# Substitutions in a minibinder against L-rhamnose mutarotase

The target was a eukaryotic L-rhamnose mutarotase.

Target sequence: MASAPSPGKPMRMGMTLDIKPGMLAEYKAHHDNSWPEVESALRSVGMRNLSLWAYGNRMFYYAEYVGDTPFDEAMATYAKMPRVSEWEALMHKYQEKIPAADGDTADTAAADVWWRPCTQVYHLD

Starting binder: QEKEIAILKRFLSLIKKKKARGGSEQDDIWSYLAYYNMIEKAKKVGTPEAKALLQEAEDLAKQ

Here is the predicted structure of the unmutated complex.
């Protein structure tokens, strides 16, 4: 059975996608002046330490989840909160999906997703 | 259109897989990604079948 993260042990996630050529500066500008409603929504469902990193046009997402419900339930709540779908649609104007990695299962390889989850290789407290 | 319905069904299967097994963190991530992308894709397709698939995913997320 899925459960919420244990106290003091956040769920950690890394994800990646590309930014369309020439659009990284504008993508960053949207985050410099990000929408308070979306930031509040993320905090309210238990996301923290969310950061976005770029190397060329490749984006890397890191975040931690510390909410008291299973992550997918928390994110289902987030998806319905004010302005979230509008913000995500705006972000899609800048983002490009990337291919599945070799070795993905047929289900995950067929999935048409924006952010692609990365495998955690190492963690040090 | 039939291709998009097939994709929606694949997303729904990821949600069902997590529900049936319980949760590794990876299963939770894929369940979230599936649900998130179903919202976008079902809206674009807009047919009763696409809406029903999204509704099934929402019902599973509430359990």
């Amino acid at each position: 059975m899925a459960s919420a993260p244990s106290p003091g042990k956040p769920m950690r996630m890394g994800m990646t996608l590309d930014i369309k050529p020439g659009m990284l500066a504008e993508y960053k500008a949207h985050h410099d002046n990000s929408w308070p409603e979306v930031e509040s929504a993320l905090r309210s469902v238990g996301m923290r330490n969310l950061s976005l990193w770029a190397y060329g046009n490749r984006m890397f997402y890191y975040a931690e989840y510390v909410g008291d419900t299973p992550f997918d339930e928390a994110m289902a709540t987030y998806a319905k909160m004010p302005r979230v779908s509008e913000w995500e649609a705006l972000m899609h104007k800048y983002q490009e999906k990337i291919p599945a990695a070799d070795g993905d299962t047929a289900d995950t390889a067929a999935a048409d997703v924006w952010w692609r989850p990365c495998t955690q290789v190492y963690h040090l407290d | 259109q039939e291709k998009e319905i097939a994709i929606l069904k694949r997303f729904l299967s990821l949600i069902k897989k997590k529900k049936a097994r319980g949760g590794s963190e990876q299963d939770d991530i894929w369940s979230y990604l599936a649900y998130y992308n179903m919202i976008e894709k079902a809206k674009k397709v807009g047919t009763p079948e696409a809406k029903a698939l999204l509704q099934e995913a929402e019902d599973l997320a509430k359990q």

All structures and binding effects here were computed, and only experiments could confirm them.

## Design 1

Binder Lys18 to Arg was paired with Glu25 to Leu. Lys18, in helix 1, had formed a salt bridge with target Asp72, while Glu25, in helix 2, lay against target Met11. With these substitutions, the binder was predicted to bind less tightly than the starting design, which remained the incumbent. No reliable pose emerged to explain why.

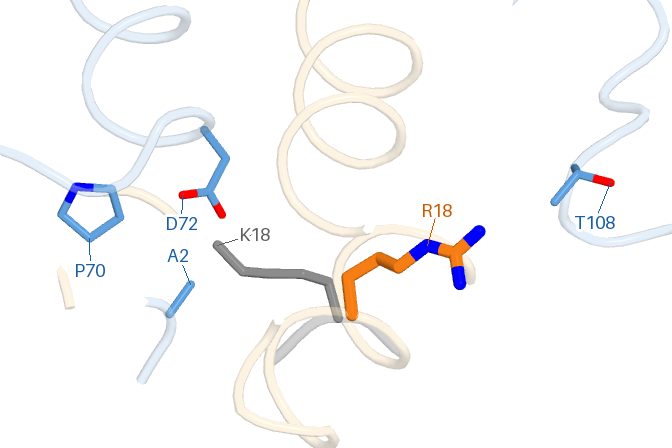
Lys18 to Arg, with the old side chain gray, the new orange, and target residues including Pro70 and Asp72 blue. Only one of the repeated predictions is pictured each time, with dashes for its possible hydrogen bonds; the text counts only contacts that most of the models share.

## Design 2

Helix 2 took Asp28 to Lys, Leu33 to Lys and Tyr36 to Asp. Asp28 had touched target Phe71, Leu33 had met target Pro117, and Tyr36 had hydrogen-bonded to target Glu88 and His92. As modeled, the combination impaired binding. The pose was uncertain, but charge on a nonpolar patch and a carboxylate near Glu88 were both plausible liabilities.

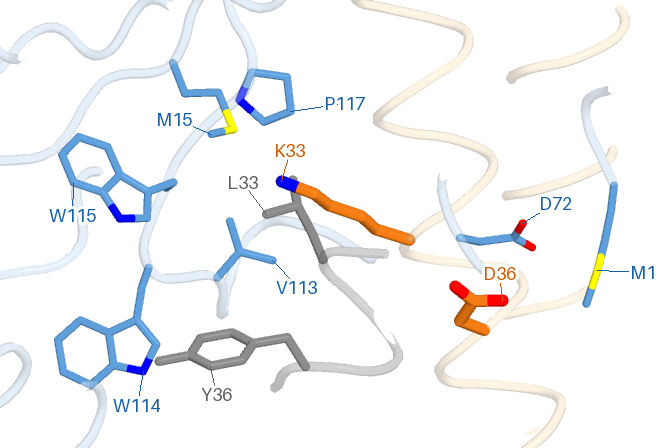
Leu33 to Lys and Tyr36 to Asp, with target Met15, Trp114 and Pro117.

## Design 3

Glu25 to Leu came with Asp28 to Ile, replacing acids that lay against target Met11 and Phe71, respectively. Were these made, binding would be expected to stay about the same. Leu25 kept the Met11 contact, and Ile28 reached target Ala2, Met11, Phe71 and Asp72. Extra nonpolar contact here apparently bought no net advantage.

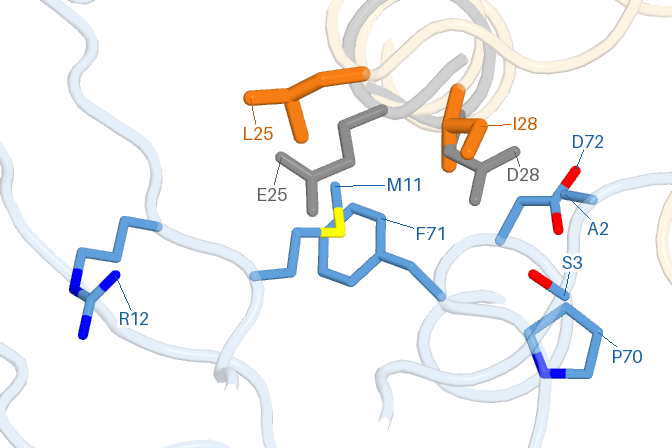
Asp28 to Ile and Glu25 to Leu, with target Met11, Phe71 and Asp72.

## Design 4

Arg10 to Val, Gln26 to Leu and Tyr35 to Gly replaced residues that had, respectively, contacted target Ala110, grazed Pro117 and rested on Ala76. This variant was a weaker predicted binder than the incumbent. It could not be placed reliably, though glycine may have destabilized helix 2 as well as removing a contact.

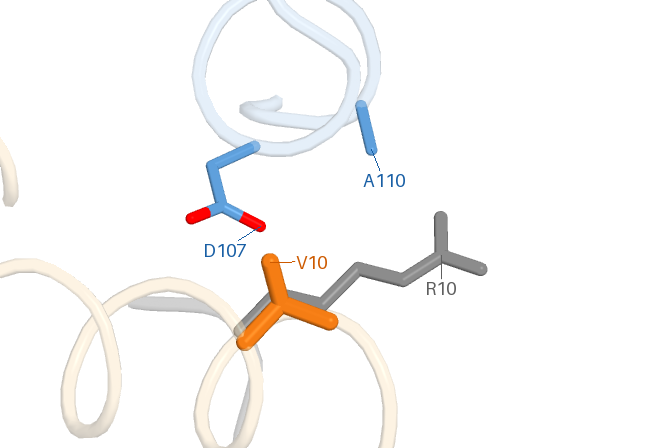
Arg10 to Val, laid onto the earlier design's pose, with target Asp107 and Ala110.

## Design 5

Asp28 to Gln was built alone on the incumbent, where the aspartate touched target Phe71 and sat near the like charge of target Asp72. The variant was predicted to be much the stronger binder and became the incumbent. Gln28 fitted against target Ala2, Pro70, Phe71 and Asp72 and hydrogen-bonded to the Phe71 backbone. Isoleucine had also removed the charge, without benefit alongside Leu25, so the amide's hydrogen bond probably mattered beyond relief of repulsion.

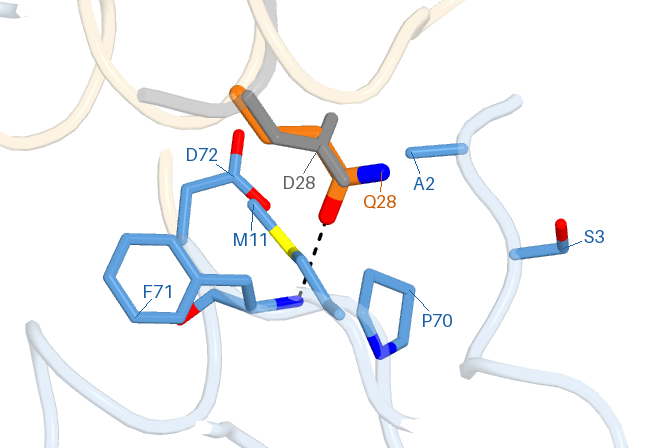
Asp28 to Gln, with target Ala2, Pro70, Phe71 and Asp72.

## Design 6

Gln28 to Trp exchanged the amide bonded to target Phe71 for an indole. When it was introduced, predicted binding declined sharply. No dependable pose resulted; presumably the ring was too bulky for the site and could not reproduce the backbone bond.

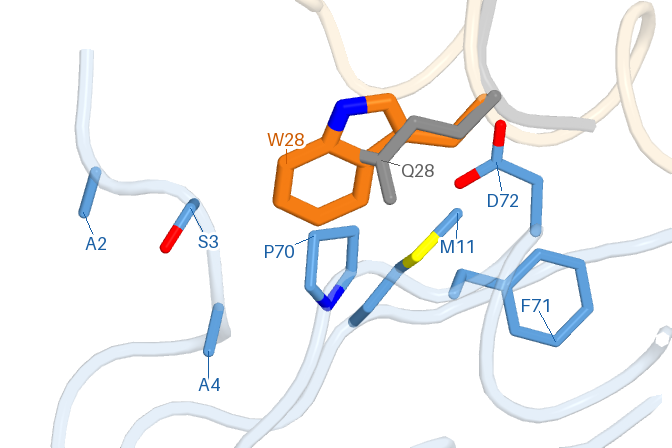
Gln28 to Trp, with target Pro70, Phe71 and Asp72.

## Design 7

Leu14 to Lys was combined with Gln63 to Phe. Leu14 had only brushed target Asp107, Thr108 and Ala111, and the terminal Gln63 had no consistent partner. With both, the binder was predicted to bind far less tightly. Lys14 met target Ala110 and Phe63 grazed target Glu73, while binder Tyr36 and Asn37 lost hydrogen bonds to target His92 and Trp114. The damage may therefore have been indirect.

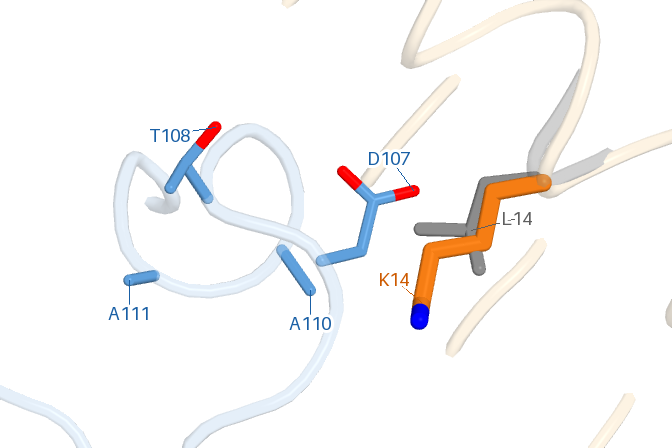
Leu14 to Lys, with target Asp107, Thr108, Ala110 and Ala111.

## Design 8

Ala61 to Leu and Lys62 to Leu altered helix 3, where both residues had skimmed target Glu73, and Ala61 also Asp72 and Ala76. The modeled pair enhanced binding and was carried forward. Leu61 settled on target Asp72 and Ala76, and Leu62 on target Ala76, Thr77 and Lys80. Together they probably turned a glancing approach to this target helix into useful packing, though their shares could not be separated.

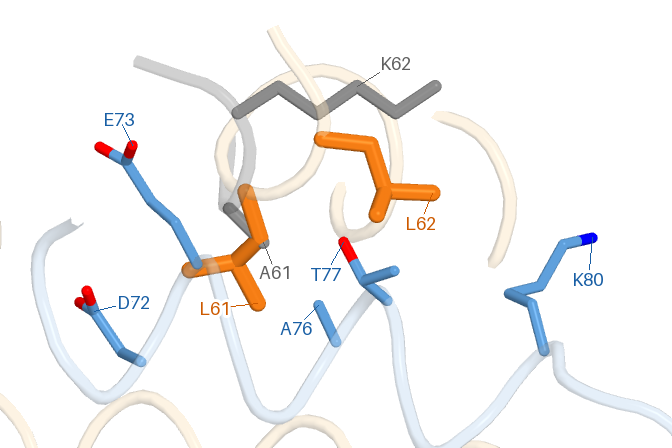
Lys62 to Leu and Ala61 to Leu, with target Asp72, Ala76, Thr77 and Lys80.

## Design 9

Arg10 to Tyr changed a helix 1 residue that now had no persistent target contact. If it were made, predicted binding would be essentially untouched. The tyrosine only skimmed target Asp107, Thr108 and Ala111, probably too lightly to matter.

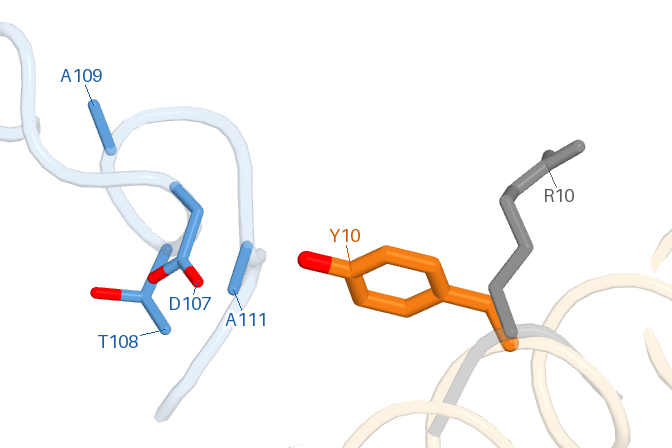
Arg10 to Tyr, with target Asp107, Thr108 and Ala111.

## Design 10

Helix 2 received Trp30 to Phe, Tyr32 to Val and Tyr36 to Arg. Trp30 had covered target Val113 and Pro117; Tyr32, target Phe71, Asp72 and Met75; and Tyr36, target Glu88, His92 and Trp114. The variant was computed to bind more weakly than the incumbent. Phe30 shifted to target Thr108 and Ala111, Val32 kept its partners, and Arg36 made neither of the tyrosine's hydrogen bonds. Lost aromatic surface may have contributed.

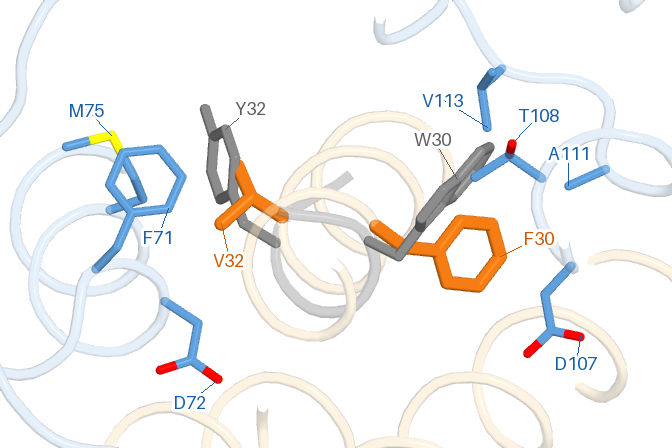
Tyr32 to Val and Trp30 to Phe, with target Phe71, Met75, Thr108 and Val113.

## Design 11

Lys18 to Met, Tyr36 to Asn and Lys41 to Ile were built on the incumbent. Lys18 by now lacked a steady partner, Tyr36 bonded to target Glu88 and His92, and Lys41 paired with target Asp112 near target Lys97. The variant was predicted to be neither stronger nor weaker. Asn36 made only glancing contact, and Met18 and Ile41 none that lasted. Relieving repulsion from Lys97, which now bonded to binder Asn37, may have offset the losses.

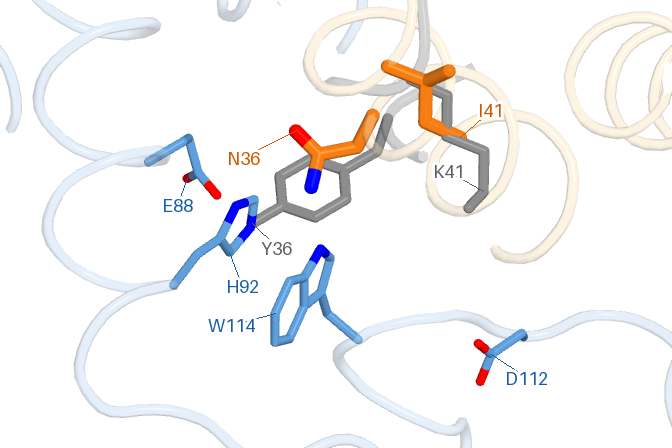
Tyr36 to Asn and Lys41 to Ile, with target Glu88, His92, Asp112 and Trp114.

## Design 12

Lys19 to Gly, Glu25 to Gln and Leu33 to Lys came together. Lys19 had formed salt bridges with target Asp72 and Glu73, Glu25 had touched target Met11, and Leu33 target Met15 and Pro117. On their introduction, computed binding declined. Gln25 kept its contact, but Gly19 lost the bridges, and Lys33 left Met15 while bonding to the target Trp115 backbone. Either loss could have been responsible.

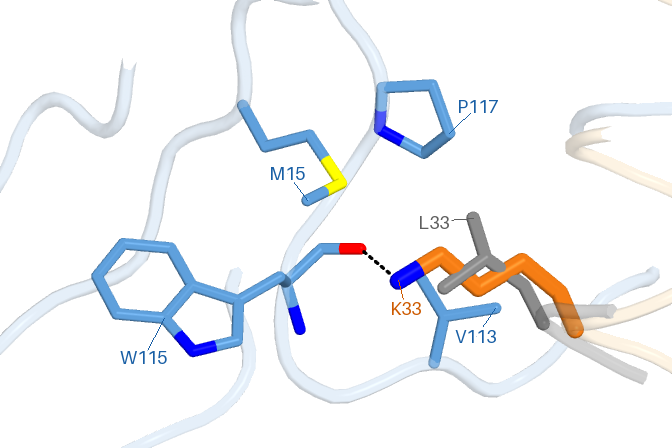
Leu33 to Lys, with target Met15, Val113, Trp115 and Pro117.

## Design 13

Phe11 to Leu, Leu14 to Met and Glu40 to Asp were next. Phe11 had rested on target Val113, Leu14 had grazed target Asp107, and Glu40 had hydrogen-bonded to target His92 and Trp114. With all three, the binder was predicted to bind about as tightly. Leu11 brushed target Asp112, Met14 reached target Ala111, and Asp40 touched His92 without bonding. New packing perhaps balanced the lost hydrogen bonds.

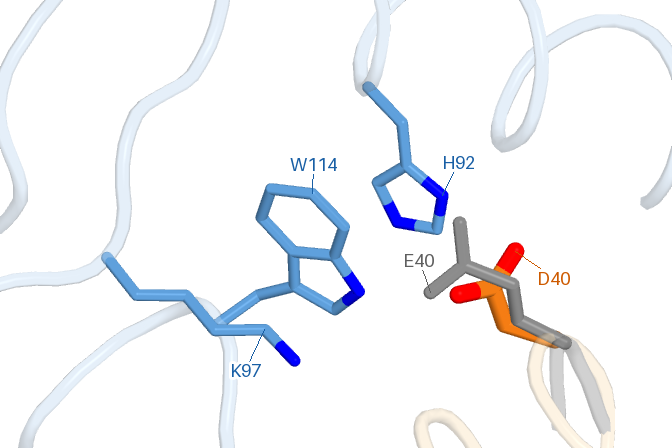
Glu40 to Asp, with target His92, Lys97 and Trp114.

## Design 14

Gln26 to Trp enlarged a helix 2 residue that had just reached target Pro117 and Cys118. In the model, it left binding about the same. The indole lay against both residues, so the added contact did not explain the flat result.

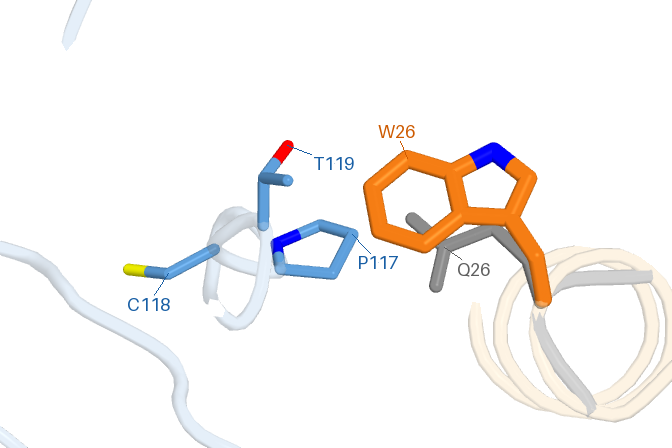
Gln26 to Trp, with target Pro117, Cys118 and Thr119.

## Design 15

This design combined Phe11 to Trp, Gln28 to Lys and Asn37 to Val. Phe11 and Asn37 had touched target Val113, and Gln28 and Asn37 had bonded to the backbones of target Phe71 and Trp114, respectively. Were these made, binding would be expected to suffer badly. All three new residues made contact, but both backbone bonds vanished, as did those from binder Tyr36 and Glu40 to target His92. Packing probably could not replace that polar network.

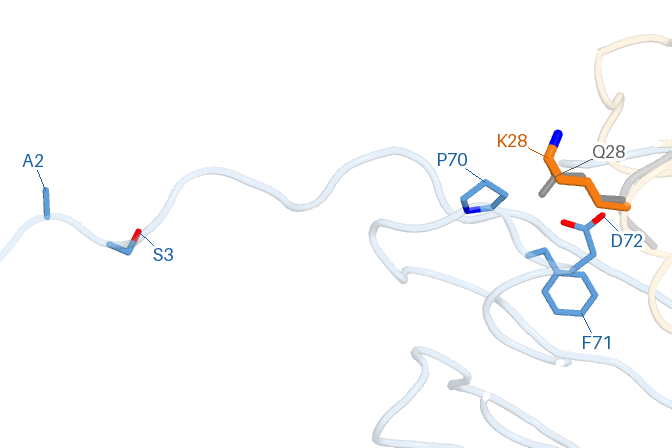
Gln28 to Lys, with target Pro70, Phe71 and Asp72.

## Design 16

Phe11 to Ile and Ile29 to Tyr were built on the incumbent, where Phe11 met target Val113 and Ile29 sat among target Met11, Phe71 and Pro117. The variant was by far the weaker predicted binder. Ile11 found no stable partner, while Tyr29 left Phe71 and reached target Met13, Met15 and the Gly14 backbone. Binder Tyr36 also changed partners, suggesting that the larger ring had displaced helix 2.

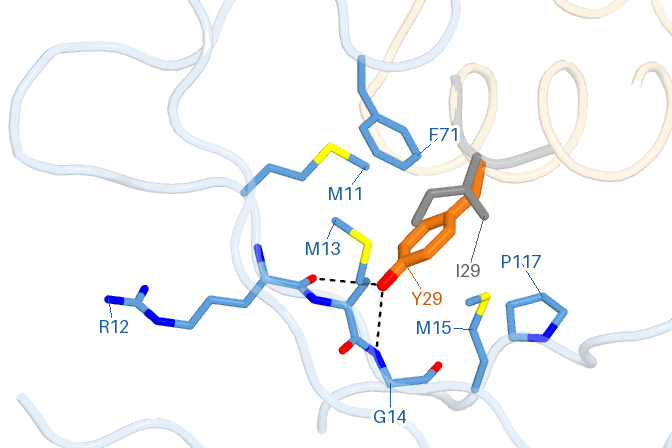
Ile29 to Tyr, with target Met11, Met13, Gly14, Met15 and Phe71.

## Design 17

Phe11 to Asn joined Tyr36 to Asn and Lys41 to Ile. Phe11 had contacted target Val113; Tyr36, target Glu88, His92 and Trp114; and Lys41, target Asp112. When the three were introduced, predicted binding improved, giving a new incumbent. Asn11 hydrogen-bonded to the Asp112 backbone and Asn36 to Glu88, while Ile41 grazed Asp112. Design 11 had shared the latter two substitutions without gain, which pointed to Asn11, although that design's Met18 left the comparison imperfect.

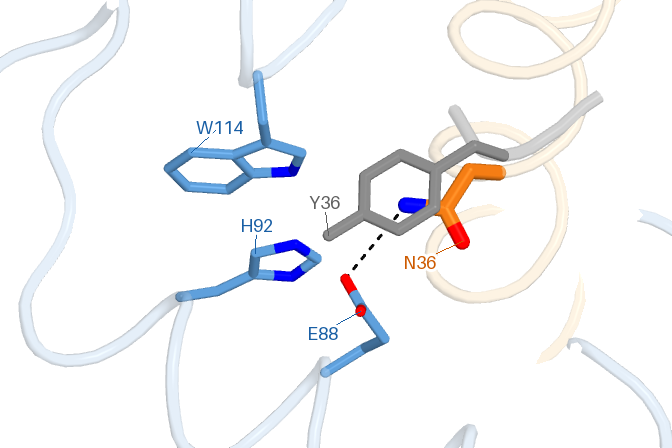
Tyr36 to Asn, with target Glu88, His92 and Trp114.

## Design 18

Ile39 to Glu accompanied Leu61 to Phe. Ile39 had skimmed target Ala79, and Leu61 had rested on target Asp72 and Ala76. With this pair, the binder was predicted to bind less tightly. Glu39 stayed peripheral and Phe61 added target Glu73, but binder Leu62 lost Ala76 and binder Asn36 its bond to target Glu88. The ring may have crowded its neighbor, though the new charge could also have contributed.

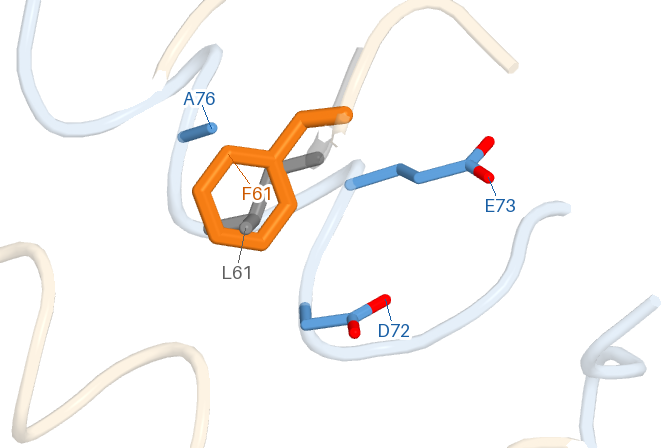
Leu61 to Phe, with target Asp72, Glu73 and Ala76.

## Design 19

Ile29 to Trp and Leu33 to Trp enlarged the nonpolar face of helix 2. Ile29 had contacted target Met11, Phe71 and Pro117, and Leu33 target Met15, Val113, Trp115 and Pro117. As modeled, the pair impaired binding. Trp29 added target Arg12 and Met13, Trp33 traded Pro117 for target Tyr61, and binder Asn37 lost a hydrogen bond to target Asp112. The indoles were probably too large to let the helix seat as before.

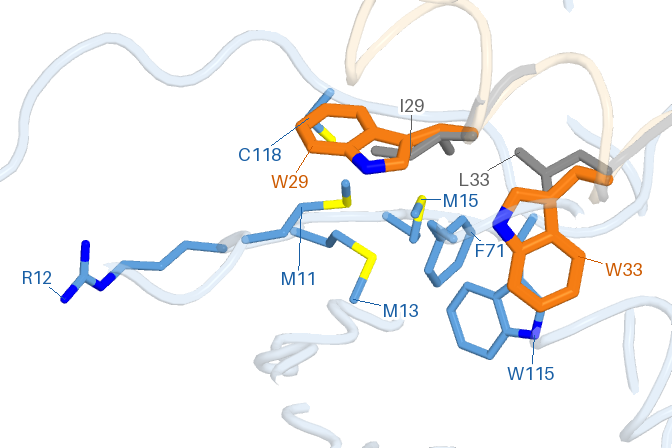
Ile29 to Trp and Leu33 to Trp, with target Met11, Met13, Met15 and Trp115.

## The overall best and what the predictions favored

Design 17 was the overall best, predicted to bind far better than the start, with a confidently modeled interface. It carried Phe11 to Asn, Asp28 to Gln, Tyr36 to Asn, Lys41 to Ile, Ala61 to Leu and Lys62 to Leu.

Final binder: QEKEIAILKRNLSLIKKKKARGGSEQDQIWSYLAYNNMIEIAKKVGTPEAKALLQEAEDLLLQ

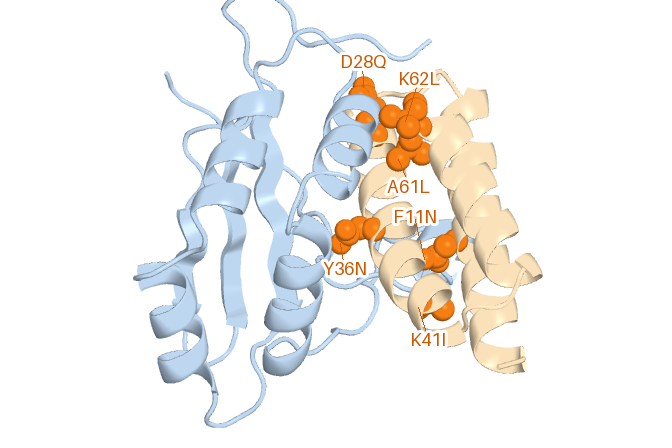
The final complex, with the target pale blue, the binder pale orange and side chains differing from the start as orange spheres.

Helix 2 carried most of the interface. The predictions favored medium aliphatic residues at binder positions 29 and 33, against target Met11, Met15 and Pro117, flanked by the binder's aromatic Trp30 and Tyr32. In helix 3 they favored leucines at 61 and 62, over target Ala76.

Around that packing, they favored neutral amides able to reach the target's backbone. The clearest was binder Gln28 at target Phe71, with less direct support for binder Asn11 and Asn37 at target Asp112. Binder Asn36 and Glu40 supplied hydrogen bonds to target Glu88 and His92, although some loss of these bonds was tolerated.

The predictions disfavored aspartate or tryptophan at binder position 28. On the less certain evidence of combined substitutions, they also disfavored lysine at 14, 28 or 33, glycine within helices, and large rings at 29, 33 or 61, even where those rings touched more of the target.